Student: The surface we want to cover is awkward: greasy and aromatic side chains lie right beside charged ones, many of them basic. A binder needs oily surface for the first kind and matching charge for the second, within one small helical face. The target is small ribosomal subunit protein eS4 from a Hadesarchaea archaeon, and the binder is a 78-residue minibinder.
Target sequence: MARMGGSRHLKRHAAPRVLKLPRKEKVWTVKAMPGPHPLDRSIPLGILLRDYLQVGCSLKEVSKIIKEGKVFVDGRPIREPKFPVGLMDVLSLPATGQHFRILPNTLGRLFPHPIGAHEAGFKLCRVETKKVIRGGRVQLGLHDGRNLLASNDFRVREVVKISLPGQEVLERIPFRVGCLALIVGGKNVGKTGRIVEIKELKSIQPNTAVLETDGEKIETQIPYLFLIGEKEPLISLP
Starting binder sequence: DRAEAEQFIAFFKRGIRRYAGDDDFAAIFYAQLISLYEHLGDYRSALRIAEEAARRYDHPGLRRLLRRARRLLREAEQ

Predicted complex (target, then binder):
């Protein structure tokens, strides 16, 4: 099996379908087919359950639980053990009443952090892309591969709070001084802080922001920031 | 924290051994271990592990990580 027998790329998973297109202020679609995931930015659901959470004694046992529809990601049953689970995803095990949000630790490793049932009903998603589509409407691409059909007043780097599984926009976190952010990459991954300065660089390097955390100031690249709240964090932190 | 890092290193090494027969799962644990060493600034260990993974598995994601590990070590030694 020199070339193919023991090696392959993780397969893409189908996104949930559009349930409803709200009228008035906000319209969004189900999670689109995700592109290839970097190996170090997601955890297959089976491994998450077996090795991280120690649900069941073997991957075979865990795969059976998954295929029976007893495991929920973002409020929907997922039946594929190789389904990639990534940043901000909500994992739910209704039979035991357990819920988790996938967050980075200070070693830059994604890990399932326990959360309460009331917190499992929503997810934070960062706006990554913005496209004009047919009819002059705007399609926003979210960090987890979801698309949101919206008015033109949303901006890249903003974060939205969406309901799960309903996928309705509940809140928007603007990218500005005074907001709270989680660092999701780079040297300072896993730290949180309040944005105190935004620096625009006149080069090919990404713009940076300065955060204040525990009396210390940390500068990091803006793509490494994930907004988590304005006055207070909207999610539990480890 | 050094103790926490060692615990994750051991955890990922156990995953590599446990799933050696499943290229996709083994590749995930290799990727986690390589990335952890890079986060710790131990680029020599990251490269050594990336080279091991690439010898054992023909996997595009592992090939990308090997290229990254080589680049990061070169940059660190300059």
């Amino acid at each position: 099996m020199a070339r193919m027998g023991g090696s392959r790329h993780l397969k893409r998973h189908a996104a949930p379908r559009v349930l409803k297109l709200p009228r008035k202020e906000k319209v969004w679609t189900v999670k689109a087919m995700p592109g290839p995931h970097p190996l170090d930015r997601s955890i297959p659901l089976g491994i998450l359950l077996r090795d991280y959470l120690q649900v069941g004694c073997s991957l075979k046992e865990v795969s059976k639980i998954i295929k029976e529809g007893k495991v929920f990601v973002d409020g929907r049953p997922i039946r594929e053990p190789k389904f990639p689970v990534g940043l901000m995803d909500v994992l739910s095990l209704p039979a035991t009443g357990q819920h988790f949000r996938i967050l980075p630790n200070t070693l830059g490793r994604l890990f399932p952090h326990p959360i309460g049932a009331h917190e499992a009903g929503f997810k934070l998603c960062r706006v990554e892309t913005k496209k004009v589509i047919r009819g002059g409407r705007v399609q926003l691409g979210l960090h987890d591969g979801r698309n949101l059909l919206a008015s033109n007043d949303f901006r890249v780097r903003e974060v939205v709070k969406i309901s799960l599984p309903g996928q309705e926009v509940l809140e928007r976190i603007p990218f500005r001084v005074g907001c709270l952010a989680l660092i999701v990459g780079g040297k300072n991954v896993g730290k949180t802080g309040r944005i105190v300065e935004i620096k625009e660089l006149k080069s090919i390097q990404p713009n940076t922001a300065v955060l204040e955390t525990d009396g210390e100031k940390i500068e990091t690249q803006i793509p490494y920031l994930f907004l988590i709240g304005e006055k207070e964090p909207l999610i539990s932190l480890p | 924290d050094r103790a926490e890092a060692e615990q994750f290193i051991a955890f990922f090494k156990r995953g590599i051994r446990r799933y050696a027969g499943d290229d996709d799962f083994a590749a995930i644990f290799y990727a986690q271990l390589i990335s952890l060493y890079e986060h710790l600034g131990d680029y020599r260990s990251a490269l050594r592990i990336a080279e091991e993974a690439a010898r054992r598995y023909d996997h595009p994601g592992l090939r990308r990580l090997l290229r990254r590990a080589r680049r990061l070590l070169r940059e660190a030694e300059q």
What does the starting interface look like?

Tutor: First, a caution: the structures and the verdicts on binding are all computed, and none has been measured in a lab. In the modelled complex, binder helices 1 and 2 do most of the work. Phe8 packs on target Leu107, Arg109 and Phe111, while Phe25 covers Pro44, Ile47, Leu59 and Lys82. Around them, binder Arg18 pairs with target Asp51, and binder Asp22 and Asp24 pair with Lys82. This design is the first reference; a mutant replaces it only if it is predicted to bind better.

Student: Start with R18K, in helix 1. Relative to the reference, would it be expected to raise or lower binding to the target?

Tutor: Neither; it would likely leave binding unchanged, so the reference stays. Arg18 forms a salt bridge with target Asp51 while sitting close to the like-charged Arg50. Lys18 does both as well, even though the pose shifts. Presumably the positive charge is what counts here, and both side chains carry it.

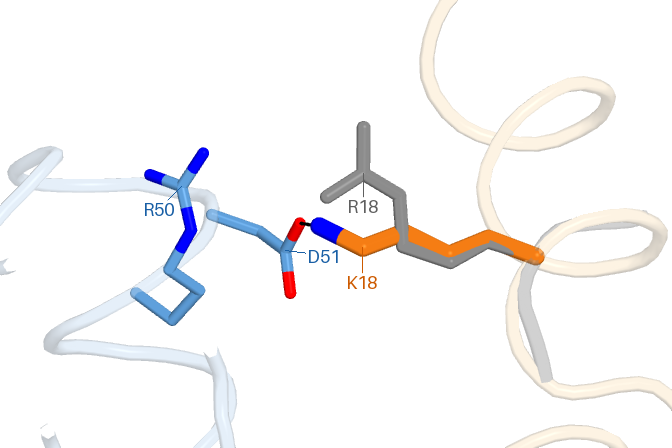
Close-up of R18K, with the old side chain gray, the new one orange, and target residues Arg50 and Asp51 blue. These views use one predicted model apiece and draw its polar contacts as dashes; the description keeps to bonds found in a majority of the models.

Student: Next, a double mutant in helix 2: I28Y with L36Q. In which direction is it predicted to push binding?

Tutor: Downward, and by a large margin, in the predictions. In the reference, Ile28 packs on target Leu39 and Pro44, and Leu36 packs on Leu107. The mutant gives no pose reliable enough to read new contacts from. Gln36 would bring polarity to a greasy contact, which may matter, but the two mutations came together and the blame can't be divided.

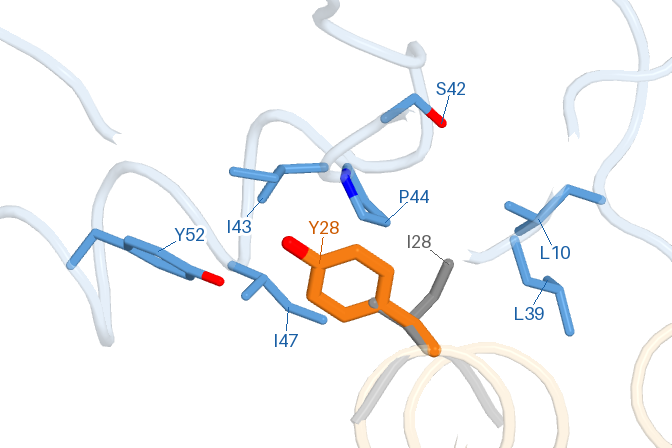
Close-up of I28Y, with target residues including Leu39, Pro44, Ile47 and Tyr52.

Student: Back to helix 1, with F11Q alone. Is it a gain-of-affinity substitution?

Tutor: No, it sharply reduces predicted affinity. Phe11 packs on target Asp51 and Tyr52, and with Gln11 the model no longer settles on a trustworthy complex. The likely reason is that glutamine is polar and lacks phenylalanine's greasy aromatic ring.

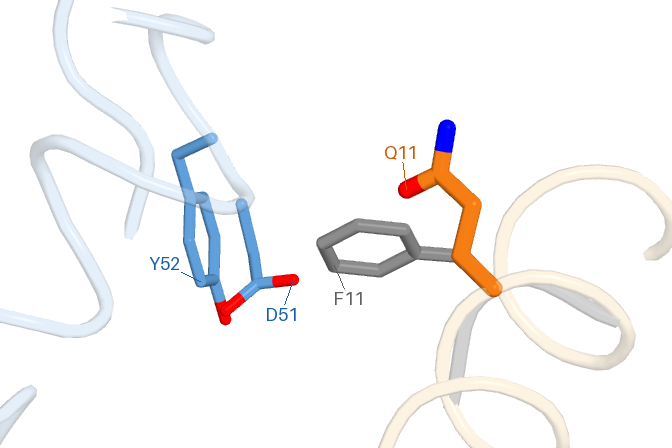
Close-up of F11Q, with target residues Asp51 and Tyr52.

Student: Now E4Y combined with R18K, both in helix 1. Would the pair help or hurt the interaction with the target?

Tutor: Hurt, and severely, as modelled. Glu4 packs on target Leu107 and Arg18 pairs with Asp51, but the mutant's placement is too uncertain to show what replaces them. R18K alone made no real difference, so suspicion falls on E4Y, perhaps because tyrosine is much bulkier. A combined effect of the two remains possible.

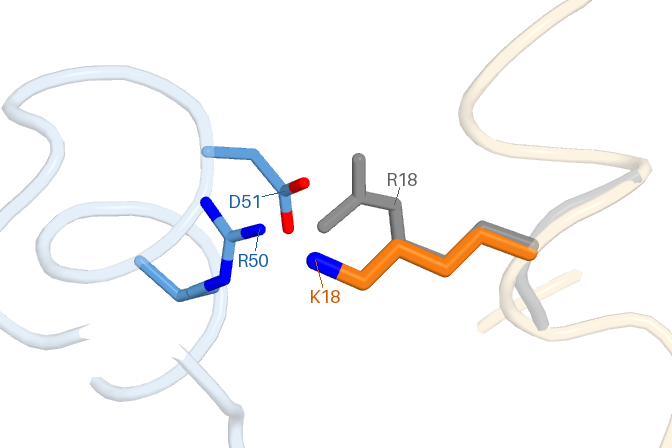
Close-up of R18K from the mutant that also carries E4Y, with target residues Arg50 and Asp51.

Student: What about A5I in helix 1 together with D24Y in helix 2? Relative to the reference, would they be expected to raise or lower binding?

Tutor: The prediction is that they lower it, and by a lot. Ala5 packs on target Leu107, while Asp24 forms salt bridges with Arg8 and Lys82. No dependable pose emerges for the mutant. Extra bulk at 5 and lost charge at 24 are both candidates, and the contacts don't choose between them.

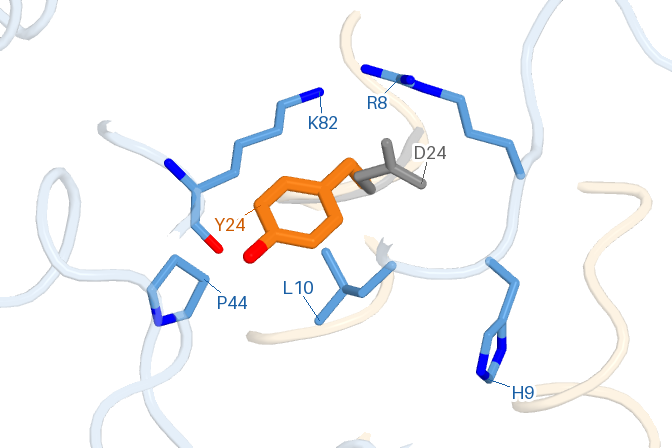
Close-up of D24Y, with target residues including Arg8, Pro44 and Lys82.

Student: Then F25Y with A27V, both in helix 2. In which direction are they predicted to push binding?

Tutor: Upward, by a plain step in the predictions, so Tyr25 and Val27 join the reference. Tyr25 keeps every contact Phe25 had: target Pro44, Ile47, Leu59 and Lys82. Ala27 only grazed Leu39, whereas Val27 packs against it. The added greasy surface may help, but the pair can't be separated. The pose also shifts, and binder Asp22 loses its salt bridge with Lys82, so the gain comes despite a lost contact.

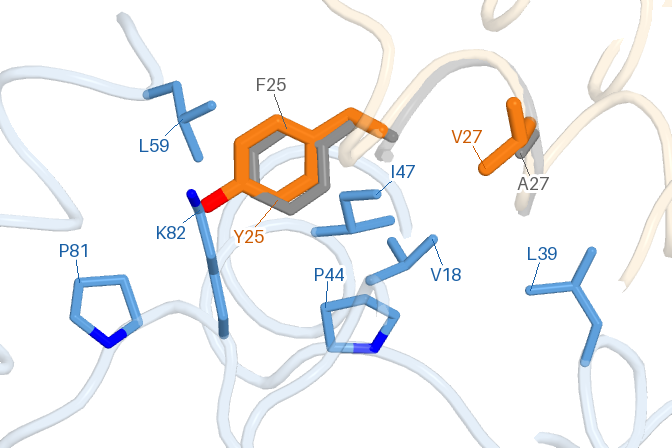
Close-up of F25Y and A27V, with target residues including Leu39, Pro44, Ile47, Leu59 and Lys82.

Student: Next, Y19I in helix 1 with F29Y in helix 2. Is this a gain-of-affinity pair?

Tutor: No, predicted affinity drops heavily. Tyr19 hydrogen-bonds to target Asp51 and packs on it and Leu59; Phe29 packs on Ile47 and Asp51. The mutant has no pose firm enough to compare. An isoleucine side chain cannot hydrogen-bond to Asp51, a plausible part of the loss, though F29Y may share it.

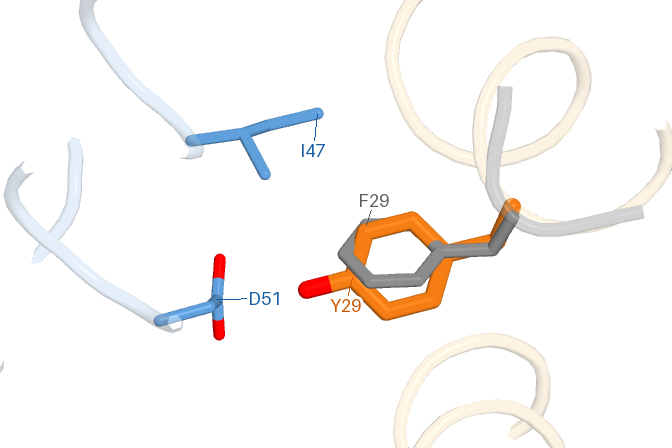
Close-up of F29Y, with target residues Ile47 and Asp51.

Student: Staying in helix 2, take D23E and Q32E together. Would they help or hurt the interaction with the target?

Tutor: Help, plainly, according to the model, and both are carried forward. Residue 23 has no lasting contact with the target before or after. Gln32 hydrogen-bonds to target Arg109 and to the backbone of Asp40; Glu32 instead forms a salt bridge with Arg109. An acid facing a basic residue is a sensible explanation, but D23E came along and the pose moves. Binder Asp22 also regains its salt bridge with Lys82, and Leu36 now packs on Arg109, while Ala31 no longer packs on Asp40.

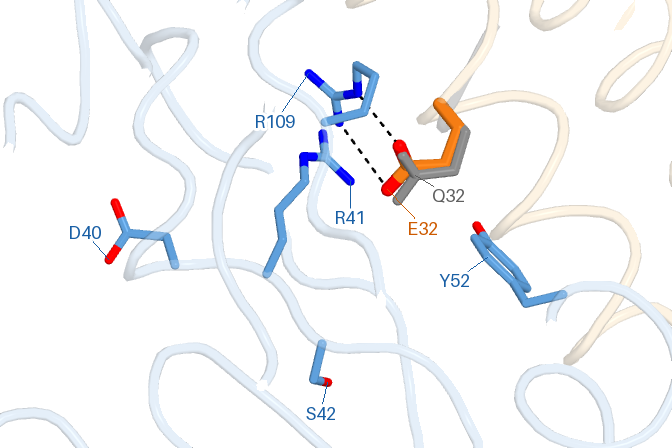
Close-up of Q32E, with target residues including Asp40, Arg41 and Arg109.

Student: Position 11 again, now as F11K, together with D24V in helix 2. Relative to the reference, would this pair be expected to raise or lower binding?

Tutor: The model has it falling, and by a large amount. Here the contacts can be read. Lys11 still packs on target Tyr52 and hydrogen-bonds to the backbone of Asp51, but it no longer packs on Asp51. Val24 merely brushes Lys82, without Asp24's salt bridge, and binder Asp22 loses its own bridge to Lys82. Glu32 gains one with Arg41, evidently not enough to compensate. As with F11Q, losing the aromatic ring at 11 is a likely factor; how much D24V adds is unknown.

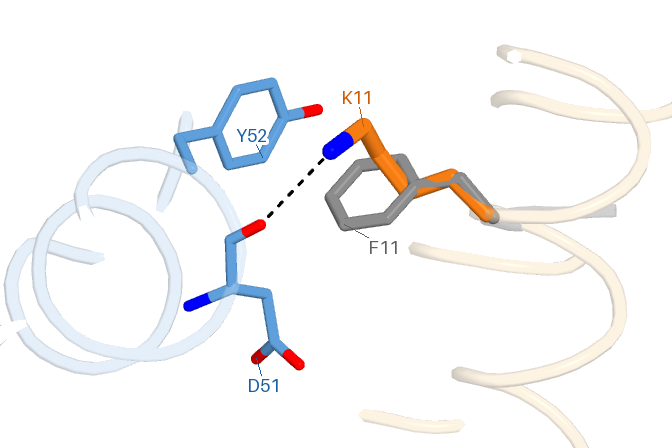
Close-up of F11K, with target residues Asp51 and Tyr52.

Student: Now E4S in helix 1 with R64Q in helix 4. In which direction are they predicted to push binding?

Tutor: Nowhere; predicted binding stays put, and so does the reference. Glu4 packs on target Leu107, while the smaller Ser4 hardly reaches it. Residue 64 has no stable partner on the target in either form. The contact made by Glu4 therefore seems dispensable.

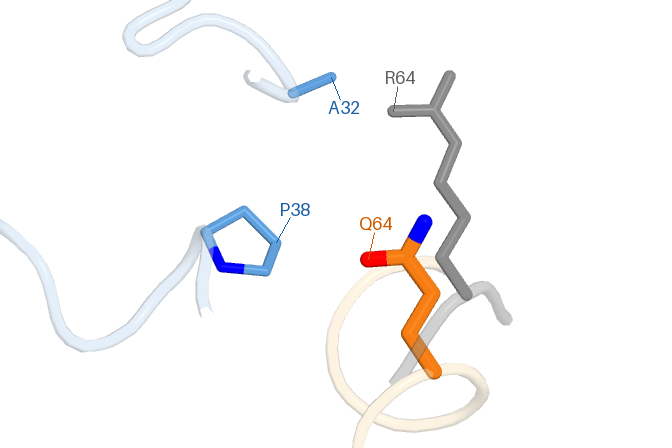
Close-up of R64Q, with target residues Ala32 and Pro38.

Student: Position 28 returns, as I28F alone. Is it a gain-of-affinity substitution?

Tutor: Yes, predicted affinity improves plainly, and Phe28 enters the reference. Ile28 packs on target Pro44 and Ile47; Phe28 keeps both and adds Ile43 and Tyr52. A larger, fully greasy aromatic side chain probably suits this oily patch better. Since nothing else changed, the gain belongs to this mutation.

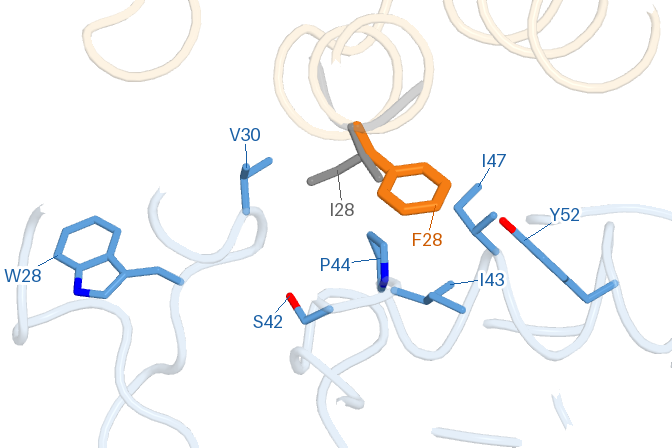
Close-up of I28F, with target residues including Ile43, Pro44, Ile47 and Tyr52.

Student: Then G61A, in helix 4. Would it help or hurt the interaction with the target?

Tutor: Neither, really, in the predictions. Gly61 only skims target Met33, and Ala61 has no stable contact at all. With so little at stake, a flat result is unsurprising.

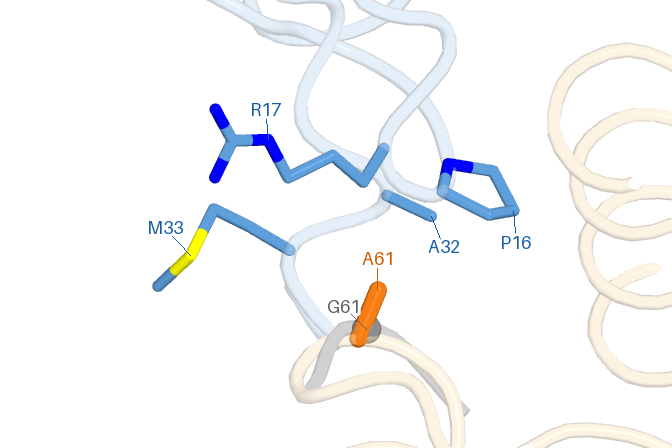
Close-up of G61A, with target residues including Ala32 and Met33.

Student: What of H39F in helix 2 with H59N in a loop? Relative to the reference, would binding be expected to rise or fall?

Tutor: Neither; it would likely hold steady. His39 hydrogen-bonds to the backbone of target Thr106 and packs on Leu107 and Lys187. Phe39 gives up the hydrogen bond and Lys187, keeps Leu107 and picks up Val189, so greasy packing may offset the lost polar contact. Residue 59 has no settled contact either way.

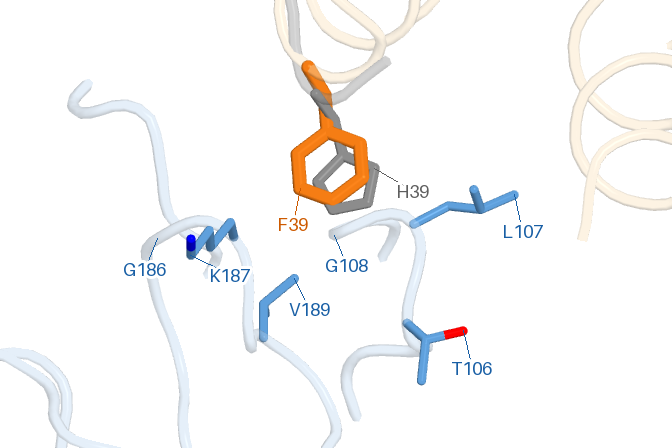
Close-up of H39F, with target residues including Thr106, Leu107, Lys187 and Val189.

Student: Next is R68Q, in helix 4. In which direction is it predicted to push binding?

Tutor: Nowhere, by the model's estimate. Arg68 grazes target Gly35 and Gln68 grazes Pro36, so neither is much of an anchor. The pose shifts: binder Ser35 gains hydrogen bonds to Arg41 and Arg109, while Leu36 loses Leu107 and His39 loses Lys187. These changes may roughly cancel.

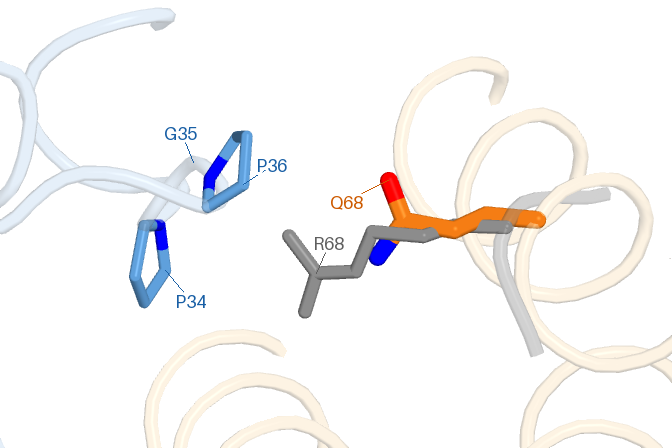
Close-up of R68Q, with target residues Pro34, Gly35 and Pro36.

Student: Try D22E, in a loop, with R68F in helix 4. Is this a gain-of-affinity pair?

Tutor: No, predicted affinity is unchanged. Glu22 loses the salt bridge that Asp22 makes with target Lys82, although the charge is the same. Phe68, by contrast, packs on Met33 and Pro34, where Arg68 had only a glancing contact with Gly35. One may compensate for the other, but the pair doesn't prove it.

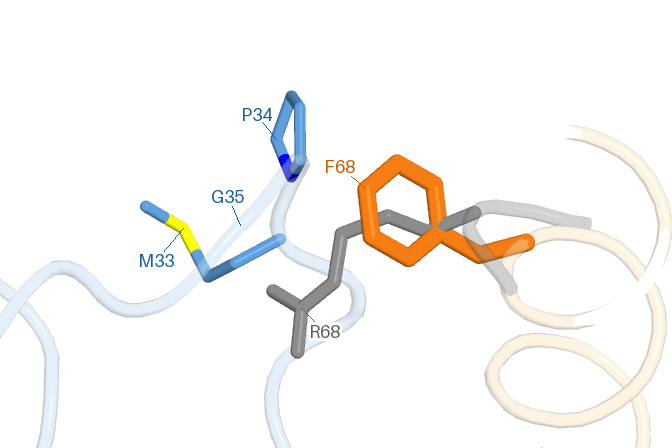
Close-up of R68F, with target residues Met33, Pro34 and Gly35.

Student: D24Y reappears, now with R68N. Would they help or hurt the interaction with the target?

Tutor: Neither, as far as the prediction can tell. Asp24 packs on and pairs with target Lys82; Tyr24 loses the salt bridge but packs on both Pro44 and Lys82. Binder Asp22 loses its bridge to Lys82 too, and Asn68 finds no stable contact. The new packing may make up for the missing charge pairs. This also makes A5I the stronger suspect in the earlier D24Y mutant, although the reference was different then.

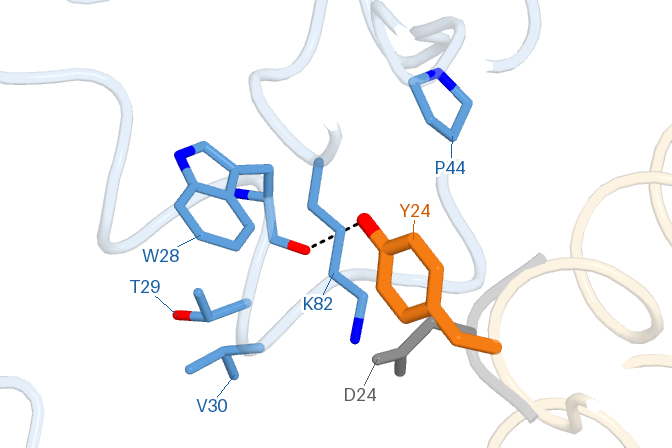
Close-up of D24Y, with target residues including Pro44 and Lys82.

Student: Now E32R alone, in helix 2. Relative to the reference, would it be expected to raise or lower binding?

Tutor: It is predicted to weaken binding drastically. Glu32 forms salt bridges with target Arg41 and Arg109. Arg32 packs on Asp40 and hydrogen-bonds to the backbones of Asp40 and Ser42, but both salt bridges are gone. A positive side chain in a basic neighborhood is probably the problem, and this time no second mutation clouds the result.

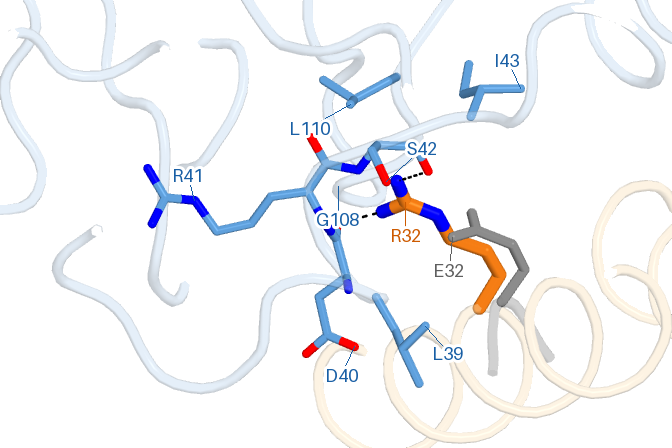
Close-up of E32R, with target residues including Asp40, Arg41 and Ser42.

Student: And L36I, also in helix 2. In which direction is it predicted to push binding?

Tutor: Nowhere; predicted binding stays level. Ile36 packs on target Leu107 and Arg109, just as Leu36 does. The two side chains are similar in size and equally greasy, which likely explains the tie.

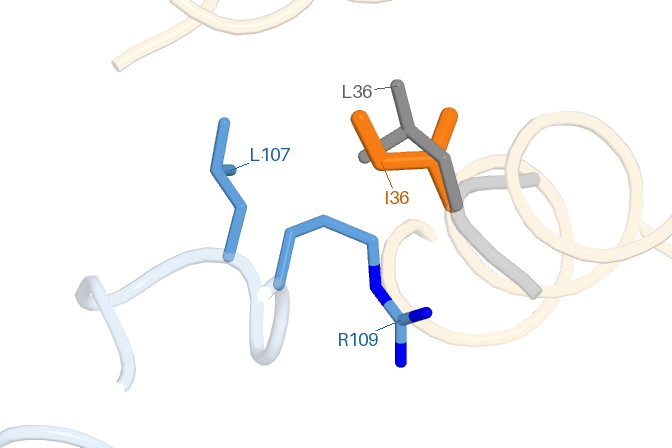
Close-up of L36I, with target residues Leu107 and Arg109.

Student: So which design comes out on top?

Tutor: The I28F mutant, which also carries F25Y, A27V, D23E and Q32E. It is predicted to bind far better than the starting design, though whether it binds in reality is unknown.
Final binder sequence: DRAEAEQFIAFFKRGIRRYAGDEDYAVFFYAELISLYEHLGDYRSALRIAEEAARRYDHPGLRRLLRRARRLLREAEQ

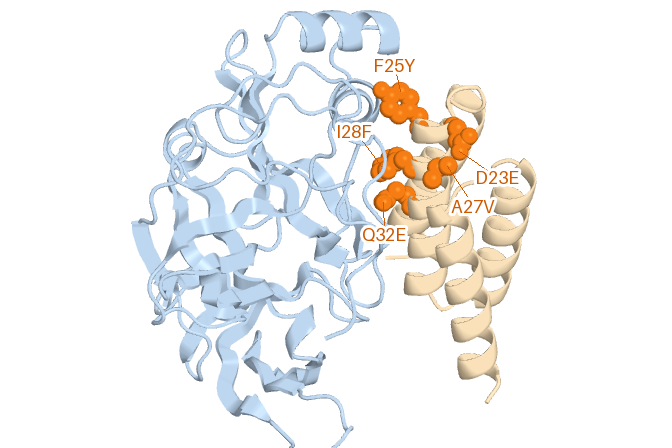
The whole final complex, with the target pale blue, the binder pale orange, and the side chains that differ from the start as orange spheres.

Student: What does this target want from a binder?

Tutor: The predictions favor a greasy, aromatic core on helices 1 and 2, with charges matched around it. Phe28 has the clearest support, reaching target Ile43, Pro44, Ile47 and Tyr52. Position 11 should stay aromatic: glutamine and lysine there were both predicted to do badly, though lysine had company. Tyr25 fits its mixed greasy and basic surroundings, but its predicted gain is shared with Val27. Position 36 accepts leucine or isoleucine; glutamine there is a risk, not a proven fault.

For charge, the predictions favor an acid at 32, facing Arg41 and Arg109, and warn clearly against arginine there. At 18, either basic residue serves beside Asp51. Acids at 22 and 24 can pair with Lys82, yet changes at both were tolerated in some pairings, so they look helpful rather than essential.

Be wary of bulk at 4 and 5, and of altering Tyr19 or Phe29, though each of those warnings comes from a double mutant. Positions 61, 64 and 68 carry little of the interface, so the predictions give little reason to expect much from them.